# Designing a nanobody against a TonB family protein

The target is a TonB family protein from Hymenobacter.

Target sequence: MKHCSGCRYPVYKDGGVEGMLWAIGKNVRFPEHLQKDGKVFVQFTINEQGQVRNAVVKQGFRPDADSAAVRAVRLLGEFTPALDAQGRPIAVRQTVPVTFSLQ

Starting nanobody, numbered sequentially along the chain: QVQLVESGGGLVQAGGSLRLSCAASGRTSGLYVMGWFRQAPGKERESVAAISLSGSWTHYADSVKGRFTISRDNSKNTVYLQMNSLKPEDTAVYYCAAAGRKQQQQGEWTMYWGQGTQVTVSS

Backbone model:
């Protein structure tokens, strides 16, 4: 959402941003033989009903990590939907990095 | 960056208890949530428990509810996992994990992992 005073961002129902981050980590499967850090940027839509739709790789790292990242996002639960300035539900596009770290 | 140091793993008889600790150091101001995953041989890594550092949210896997308790000490950037009534199926390497962002920039999330500590529950 850009330049929208009074709008509401979508909120993950189970624990907000903290729950969403944990759910992504829970859902992701680390590829075997990870030899360096990397990120996969996954773009997805949260529709007017708060459902995750159209998860795709925006910027990849390696094919198996890419697939794992998209699946992790597709397994997310529901959000409260974004609202416009008049309080009406709207679909919004989000991008999240899914991090694969050796640390 | 952030470093996670686990302690408290070991060998214990079924029905026993262990307490795991995970201390976070480094740039911890951006962390939102910490918790534990585990991985047994031949199985996929699974979430065990998590706690938001704001204190407003906790999560437990169904298999550990009522037996494990996660808690935090924000003054030490440390989370604890109290594991009671341990069962052989709790045997696994337990990994501390933490997630957060560097700043409030869209799309800049990071998850950190500890090295793991072995928990073995004998029958």
């Amino acid at each position: 959402m850009k330049h929208c005073s009074g709008c509401r961002y979508p909120v993950y129902k189970d624990g907000g941003v903290e729950g969403m981050l944990w759910a992504i980590g829970k859902n992701v499967r680390f590829p075997e033989h990870l030899q360096k850090d990397g990120k996969v940027f996954v773009q997805f839509t949260i529709n007017e009903q708060g459902q995750v739709r159209n998860a795709v790789v925006k910027q990849g790292f390696r094919p198996d990590a890419d697939s794992a990242a998209v699946r992790a996002v597709r397994l997310l639960g529901e959000f409260t939907p974004a609202l416009d300035a008049q309080g009406r539900p709207i679909a919004v596009r989000q991008t999240v990095p899914v991090t694969f770290s050796l640390q | 960056q952030v470093q996670l140091v686990e302690s408290g793993g070991g060998l214990v008889q079924a029905g026993g208890s262990l307490r795991l600790s995970c201390a976070a150091s480094g740039r911890t101001s951006g962390l939102y949530v910490m918790g534990w995953f585990r991985q047994a041989p031949g199985k996929e890594r699974e979430s065990v428990a998590a706690i938001s550092l704001s204190g407003s949210w906790t999560h437990y896997a169904d298999s550990v509810k009522g037996r494990f308790t996660i808690s935090r000490d924000n003054s030490k950037n440390t989370v604890y996992l109290q594991m009671n009534s341990l069962k052989p199926e709790d045997t696994a390497v337990y990994y501390c994990a933490a997630a957060g962002r560097k700043q409030q920039q869209q799309g800049e999330w990071t998850m950190y992992w500890g090295q793991g500590t072995q928990v073995t529950v004998s029958s």

All structures and effects on binding here are a model's predictions, presumably reasonable but never measured.

## Round 1: Met34Tyr, Gly35Met, His59Ile, Trp109Arg

With tyrosine in place of the binder's Met34, methionine in place of Gly35, isoleucine in place of His59 and arginine in place of Trp109, the complex shows severely impaired predicted binding. No reliable pose emerges. Binder Trp109 originally lies against target Val17, Leu21 and Pro97, a nonpolar patch that probably suits arginine poorly, though any of the changes could contribute.

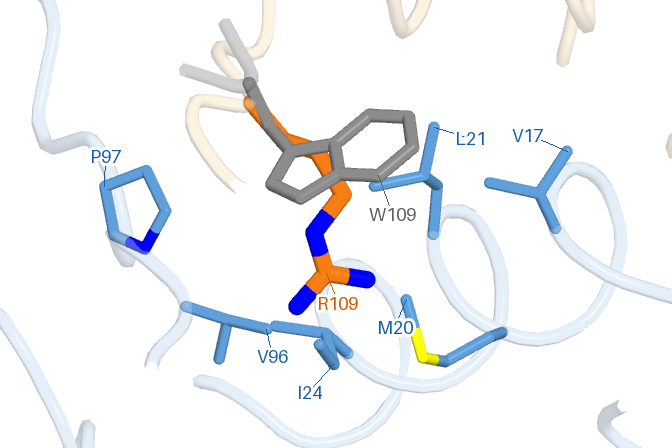
Arginine in place of Trp109, overlaid on the earlier pose near target Val17, Leu21 and Pro97, with the old side chain gray, the new orange and target residues blue. Each close-up shows one of several predicted models, with close polar atoms joined by dashes; the discussion ignores those that don't recur across predictions.

## Round 2: Tyr32Leu

Judged against the running best, leucine in place of the binder's Tyr32 confers improved predicted binding. In CDR1, the tyrosine rests against target Val17 and Glu18, whereas leucine only grazes these and Leu21. The contacts do not explain the gain. Leu32 is carried forward.

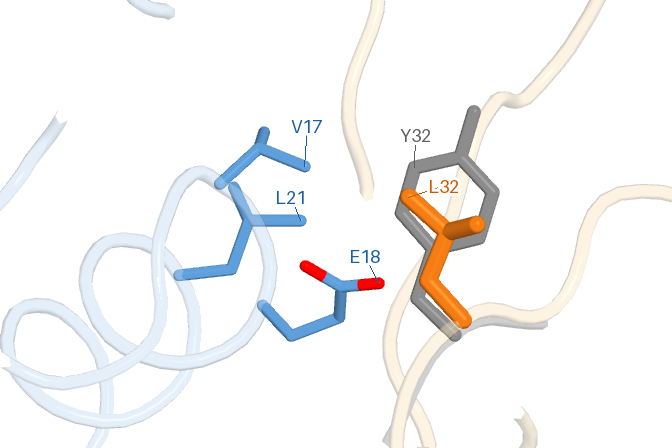
Leucine in place of Tyr32, beside target Val17, Glu18 and Leu21.

## Round 3: Gly35Leu, Trp57Ser, Gly100Phe, Trp109Met

The expected effect on affinity of leucine in place of the binder's Gly35, serine in place of Trp57, phenylalanine in place of Gly100 and methionine in place of Trp109 is strongly detrimental. The model cannot place this binder confidently. Two broadly contacting tryptophans disappear while two glycines gain bulk, so lost packing and crowding are both plausible.

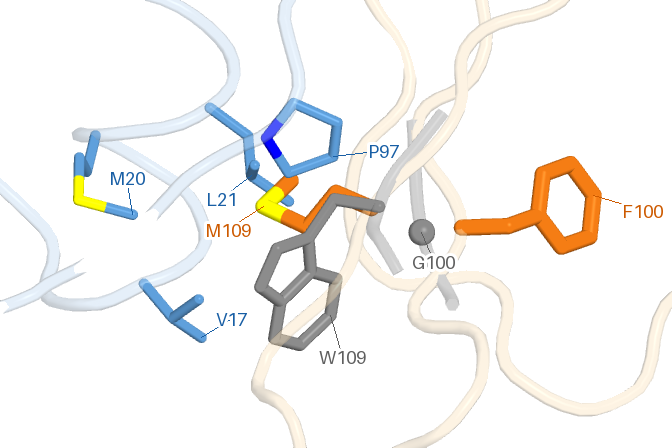
Methionine in place of Trp109 and phenylalanine in place of Gly100, overlaid on the earlier pose near target Val17, Leu21 and Pro97.

## Round 4: Ala50Glu

Predicted binding with glutamate in place of the binder's Ala50 trails that of the running best. The CDR2 alanine simply touches target Trp22. Glutamate adds a hydrogen bond to it and a salt bridge to target Lys26, but the pose shifts and binder Ser47 loses its contacts with both. The new bonds apparently fail to repay that disruption.

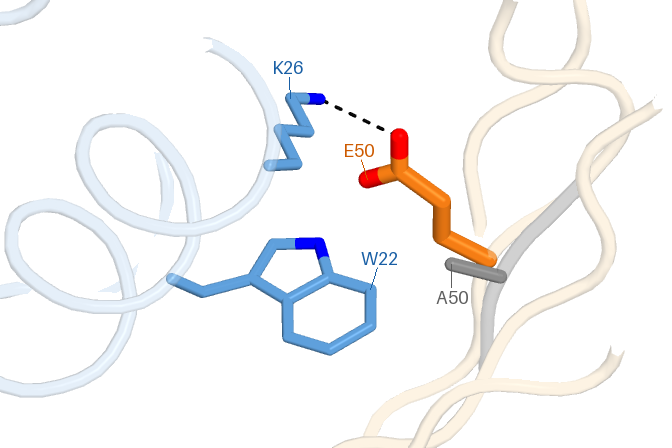
Glutamate in place of Ala50 near target Trp22 and Lys26, with the old binder overlaid on the new pose.

## Round 5: Ala50Leu, Ser52Pro, Gly107Arg, Glu108Phe

The binder with leucine in place of Ala50, proline in place of Ser52, arginine in place of Gly107 and phenylalanine in place of Glu108 is predicted to underperform the running best by far. Its pose is uncertain. Leucine may crowd target Trp22, and proline may distort CDR2 beside target Glu18, but neither is tested alone.

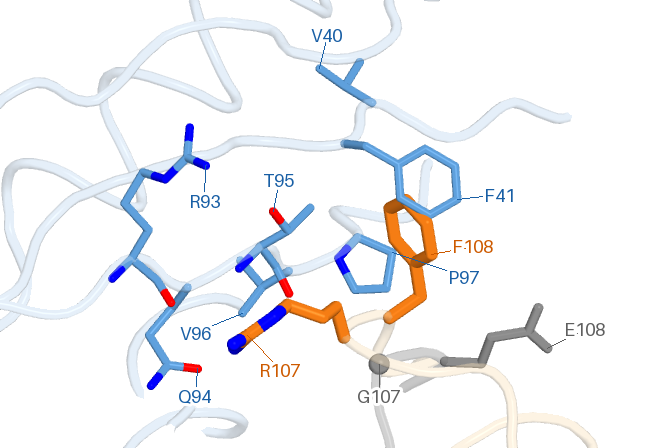
Phenylalanine in place of Glu108 and arginine in place of Gly107, overlaid on the earlier pose near target Phe41 and Pro97.

## Round 6: Gly35Pro, Ser52Thr, Trp57Phe, Gly107Ser

With proline in place of the binder's Gly35, threonine in place of Ser52, phenylalanine in place of Trp57 and serine in place of Gly107, modelled binding is greatly impaired. No dependable pose results. Phenylalanine lacks the ring NH that tryptophan can offer target Asp14, and proline may strain the binder's fold. The causes cannot be separated.

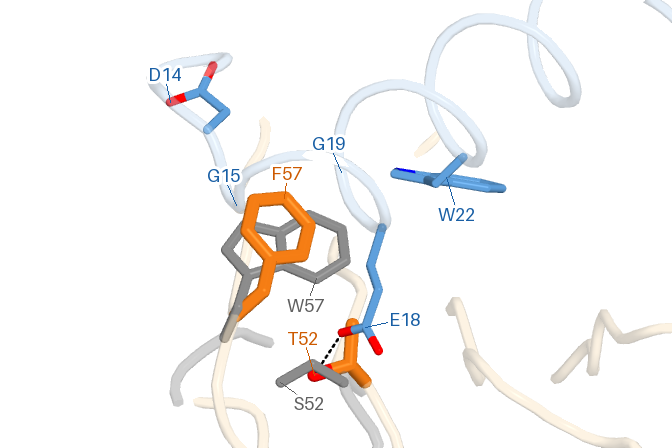
Phenylalanine in place of Trp57 and threonine in place of Ser52, near target Asp14, Glu18 and Trp22.

## Round 7: Ala99Ile, Gly107Asp, Glu108Asp, Trp109Tyr

Against the running best, isoleucine in place of the binder's Ala99, aspartate in place of both Gly107 and Glu108, and tyrosine in place of Trp109 confer improved predicted binding.

All four lie in CDR3. Ile99 extends alanine's contact with target Leu21 to Trp22, plausibly filling nonpolar space. Asp108 forms a salt bridge with target Lys39, where the running best's glutamate only brushes Pro97. Tyr109 keeps target Leu21, lets go of Val17 and Pro97, and makes a backbone hydrogen bond to Thr99. Asp107, like the glycine, hardly meets the target. The four share the credit and are carried forward.

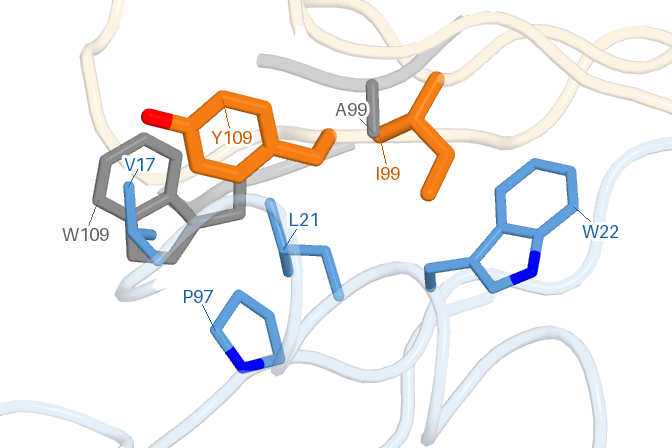
Tyrosine in place of Trp109 and isoleucine in place of Ala99, near target Val17, Leu21, Trp22 and Pro97.

## Round 8: Trp57Lys

The expected effect on affinity of lysine in place of the binder's Trp57 is strongly detrimental. This CDR2 tryptophan hydrogen-bonds to target Asp14 and covers Gly15, Gly19 and Trp22, while lysine holds no lasting contact. Glycines leave the target's backbone exposed, which probably suits a broad, flat ring better than a flexible charged chain.

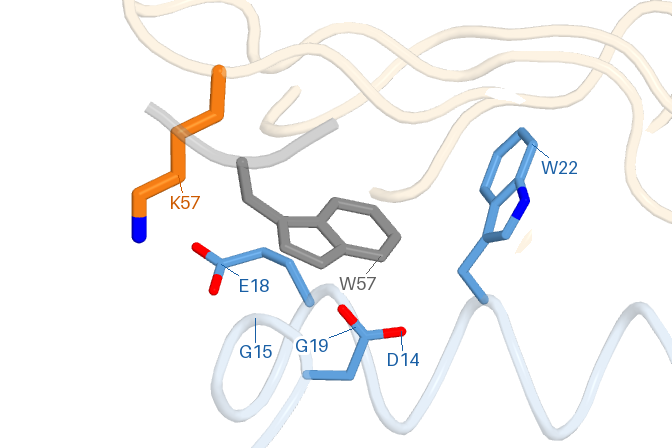
Lysine in place of Trp57, near target Asp14, Gly15, Gly19 and Trp22.

## Round 9: Val33Leu, Tyr109Leu

Predicted binding with leucine in place of both the binder's Val33 and Tyr109 falls far behind that of the running best. Leu33 still meets target Glu18 and Trp22, and Leu109 keeps target Leu21 and the backbone bond to Thr99. Binder Ser52 and Trp57 each lose a contact, but these differences hardly explain so large a drop.

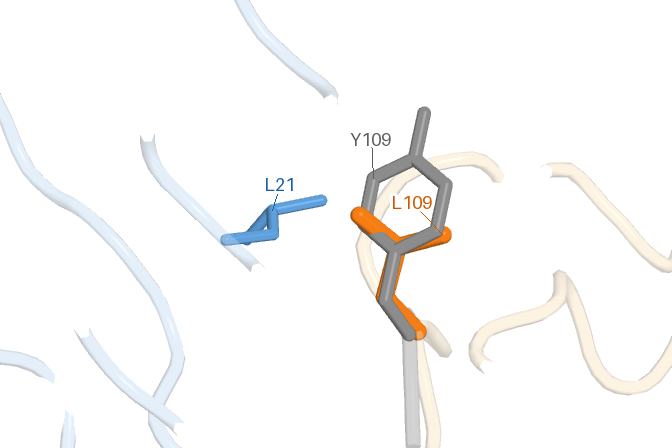
Leucine in place of Tyr109, beside target Leu21.

## Round 10: Gly35Glu, Ala97Ser

The binder with glutamate in place of Gly35 and serine in place of Ala97 is expected to underperform the running best badly. The model settles on no pose. Both original residues sit by target Trp22, where added bulk and polarity may be hard to bury.

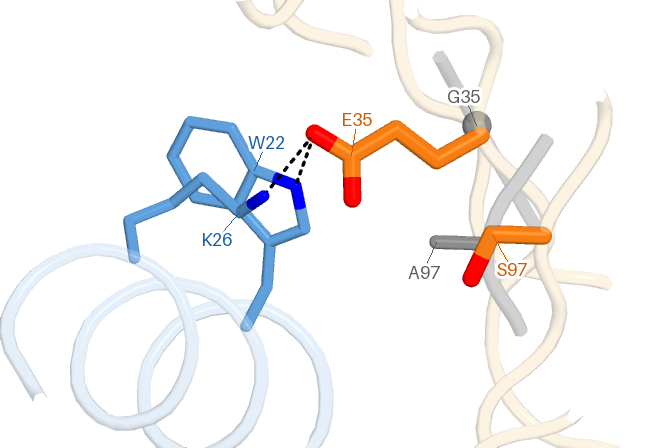
Glutamate in place of Gly35 and serine in place of Ala97, near target Trp22 and Lys26.

## Round 11: Val33Ser, Tyr109Asn

With serine in place of the binder's Val33 and asparagine in place of Tyr109, the complex shows sharply impaired predicted binding. Serine only skims target Glu18 and Trp22, which valine presses against. Asparagine retains tyrosine's contacts with target Leu21 and Thr99. Both changes give up nonpolar surface, a likely cost.

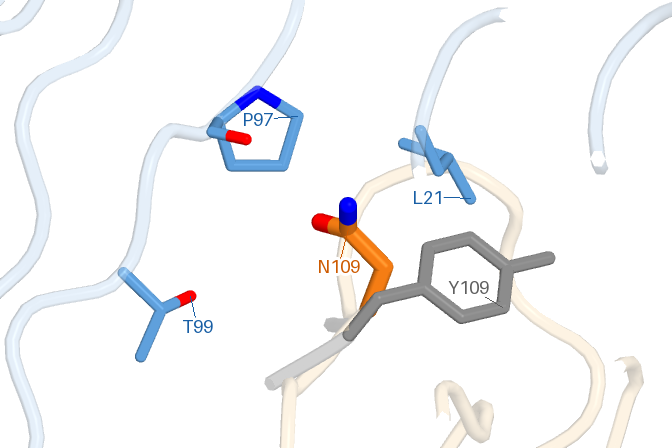
Asparagine in place of Tyr109, near target Leu21, Pro97 and Thr99.

## Round 12: Gly35Phe, Ser52Tyr

Judged against the running best, phenylalanine in place of the binder's Gly35 and tyrosine in place of Ser52 confer greatly diminished predicted binding. No credible pose remains. Two rings replace small residues facing target Trp22 and Glu18, which suggests crowding against the helix.

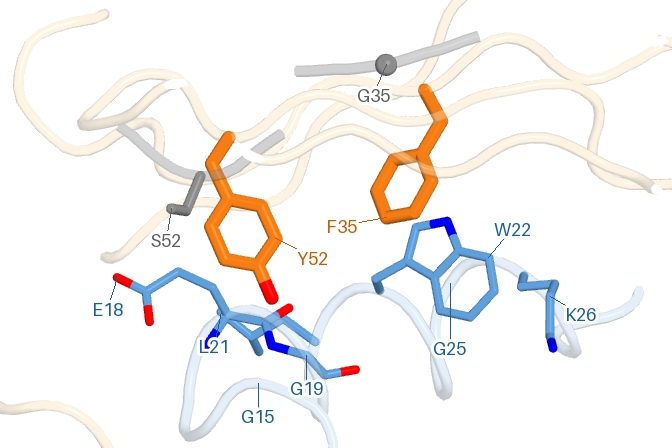
Tyrosine in place of Ser52 and phenylalanine in place of Gly35, near target Glu18, Trp22 and Lys26.

## Round 13: Tyr109Phe, Tyr112Asn

Little effect on affinity is expected from phenylalanine in place of the binder's Tyr109 and asparagine in place of Tyr112. Phenylalanine preserves the contacts with target Leu21 and Thr99, suggesting that the hydroxyl is dispensable. Either residue at binder position 112 scarcely reaches target Gln103. The running best stays.

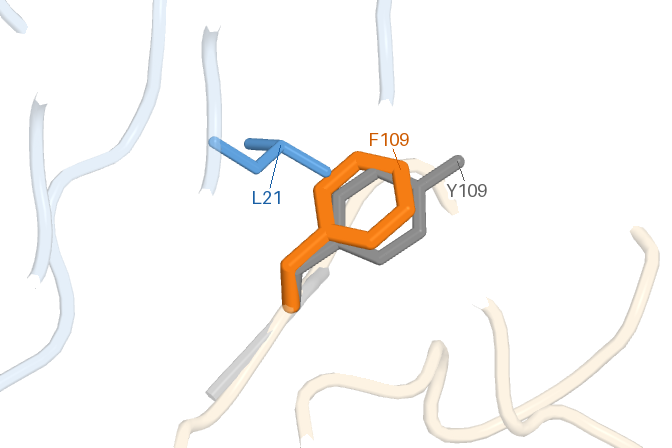
Phenylalanine in place of Tyr109, beside target Leu21.

## Round 14: Leu32Val, Val33Ala, Asp108Leu, Tyr109Ile

Predicted binding with valine in place of the binder's Leu32, alanine in place of Val33, leucine in place of Asp108 and isoleucine in place of Tyr109 trails the running best by a wide margin. Val32 gains packing against target Glu18, but Ala33 loses Glu18 and Trp22. Leu108 trades the salt bridge to target Lys39 for contact with Phe41, and Ile109 loses the backbone bond to target Thr99. These losses probably add up.

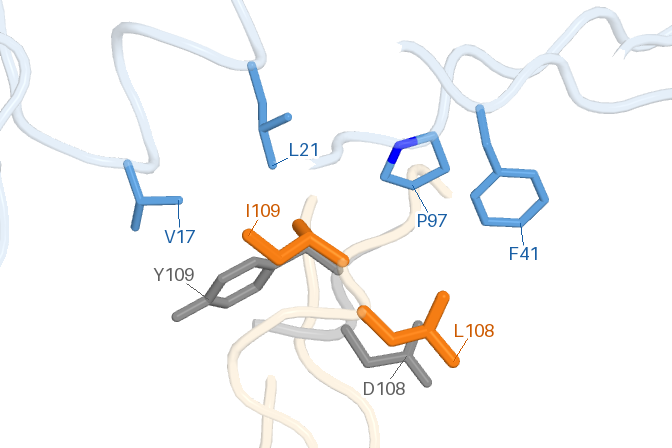
Isoleucine in place of Tyr109 and leucine in place of Asp108 near target Leu21, Phe41 and Pro97, with the old binder overlaid on the new pose.

## Round 15: Leu32Ile

The binder with isoleucine in place of Leu32 is predicted to roughly match the running best. Isoleucine sits more closely against target Glu18, but the extra contact brings no evident benefit. Leucine stays.

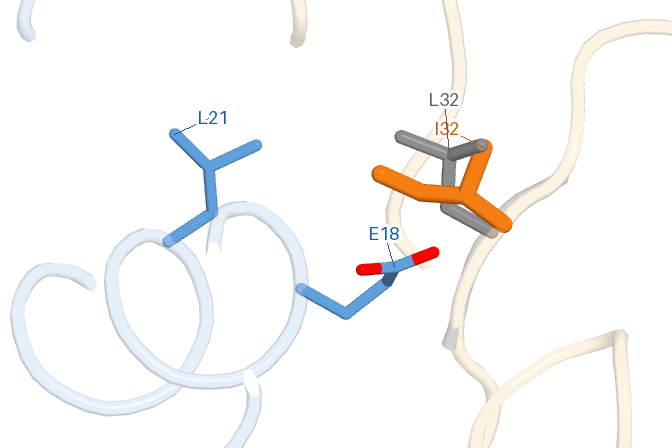
Isoleucine in place of Leu32, near target Glu18 and Leu21.

## Round 16: Gly35Met, Ala97Met

With methionine in place of both the binder's Gly35 and Ala97, the complex shows heavily impaired modelled binding. Met35 reaches target Trp22, Gly25 and Lys26, while Met97 touches Gly25 instead of Trp22. The pose shifts, and binder Val33, Phe37 and Ser47 lose contacts with target Trp22. The longer side chains seem to disrupt the pocket around that ring.

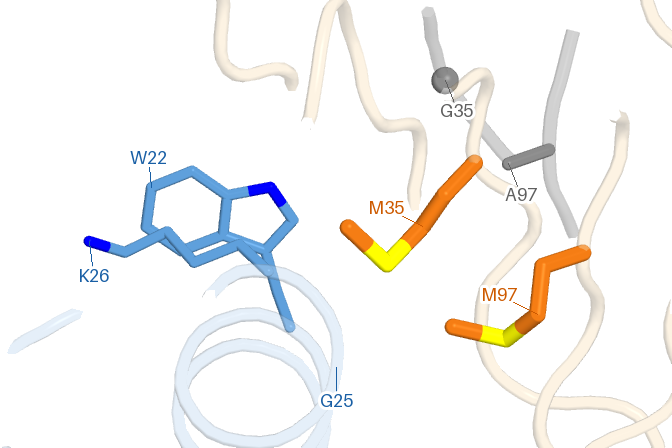
Methionine in place of Gly35 and Ala97, near target Trp22, Gly25 and Lys26.

## Round 17: Ser52Thr, Lys102Asn

Against the running best, threonine in place of the binder's Ser52 and asparagine in place of Lys102 confer improved predicted binding. Threonine keeps serine's contact with target Glu18, while asparagine gives up a salt bridge to target Asp37. Binder Tyr109 gains target Val17 and moves its backbone bond from target Thr99 to Lys39, and binder Phe37 regains target Gly25. This resettling may explain the gain, but neither change is isolated. Both are kept.

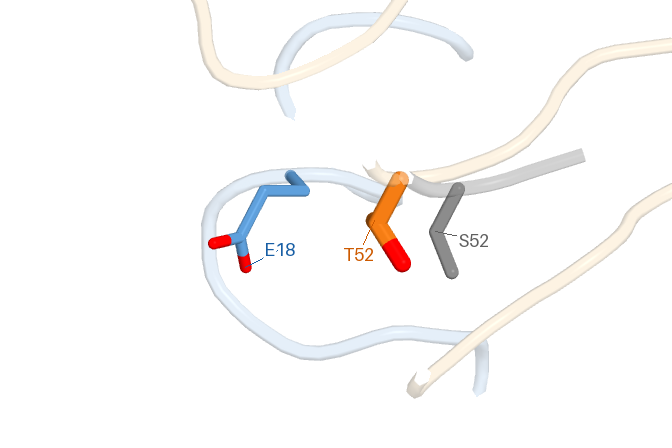
Threonine in place of Ser52, beside target Glu18.

## The resulting design

The best design overall carries Leu32, Thr52, Ile99, Asn102, Asp107, Asp108 and Tyr109. It is predicted to bind far better than the starting nanobody, with a confidently modelled interface.

Final sequence: QVQLVESGGGLVQAGGSLRLSCAASGRTSGLLVMGWFRQAPGKERESVAAITLSGSWTHYADSVKGRFTISRDNSKNTVYLQMNSLKPEDTAVYYCAAIGRNQQQQDDYTMYWGQGTQVTVSS

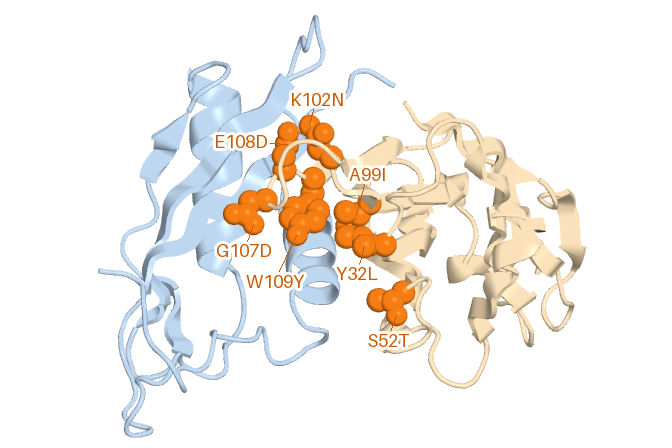
The whole final complex, with the target pale blue, the binder pale orange and side chains that differ from the start as orange spheres.

## What this target wants from a binder

The predictions favor a snug pocket around the target's helical Trp22, lined by binder Val33, Phe37, Ala50, Ala97, Ile99 and Met111, with a hydrogen bond from Ser47. They favor tryptophan at binder position 57, covering target Gly15 and Gly19 and bonding to Asp14. An aromatic ring seems preferred at binder position 109, against target Val17, Leu21 and Pro97, as does a small residue at 52, beside target Glu18. Leucine or isoleucine serves at binder position 32.

Around this core, binder Asp108 pairs with target Lys39, binder Glu44 pairs with target Arg29, and the CDR3 backbone bonds to the target's strands.

The predictions argue against replacing binder Trp57, putting glutamate at 50, or enlarging Gly35 and Ala97. Variants that alter Val33 or remove the ring at 109 also fare poorly, although the evidence at 33, 35, 97 and 109 comes from combined changes. Above all, they disfavor extra contacts that come at the cost of the fit around target Trp22.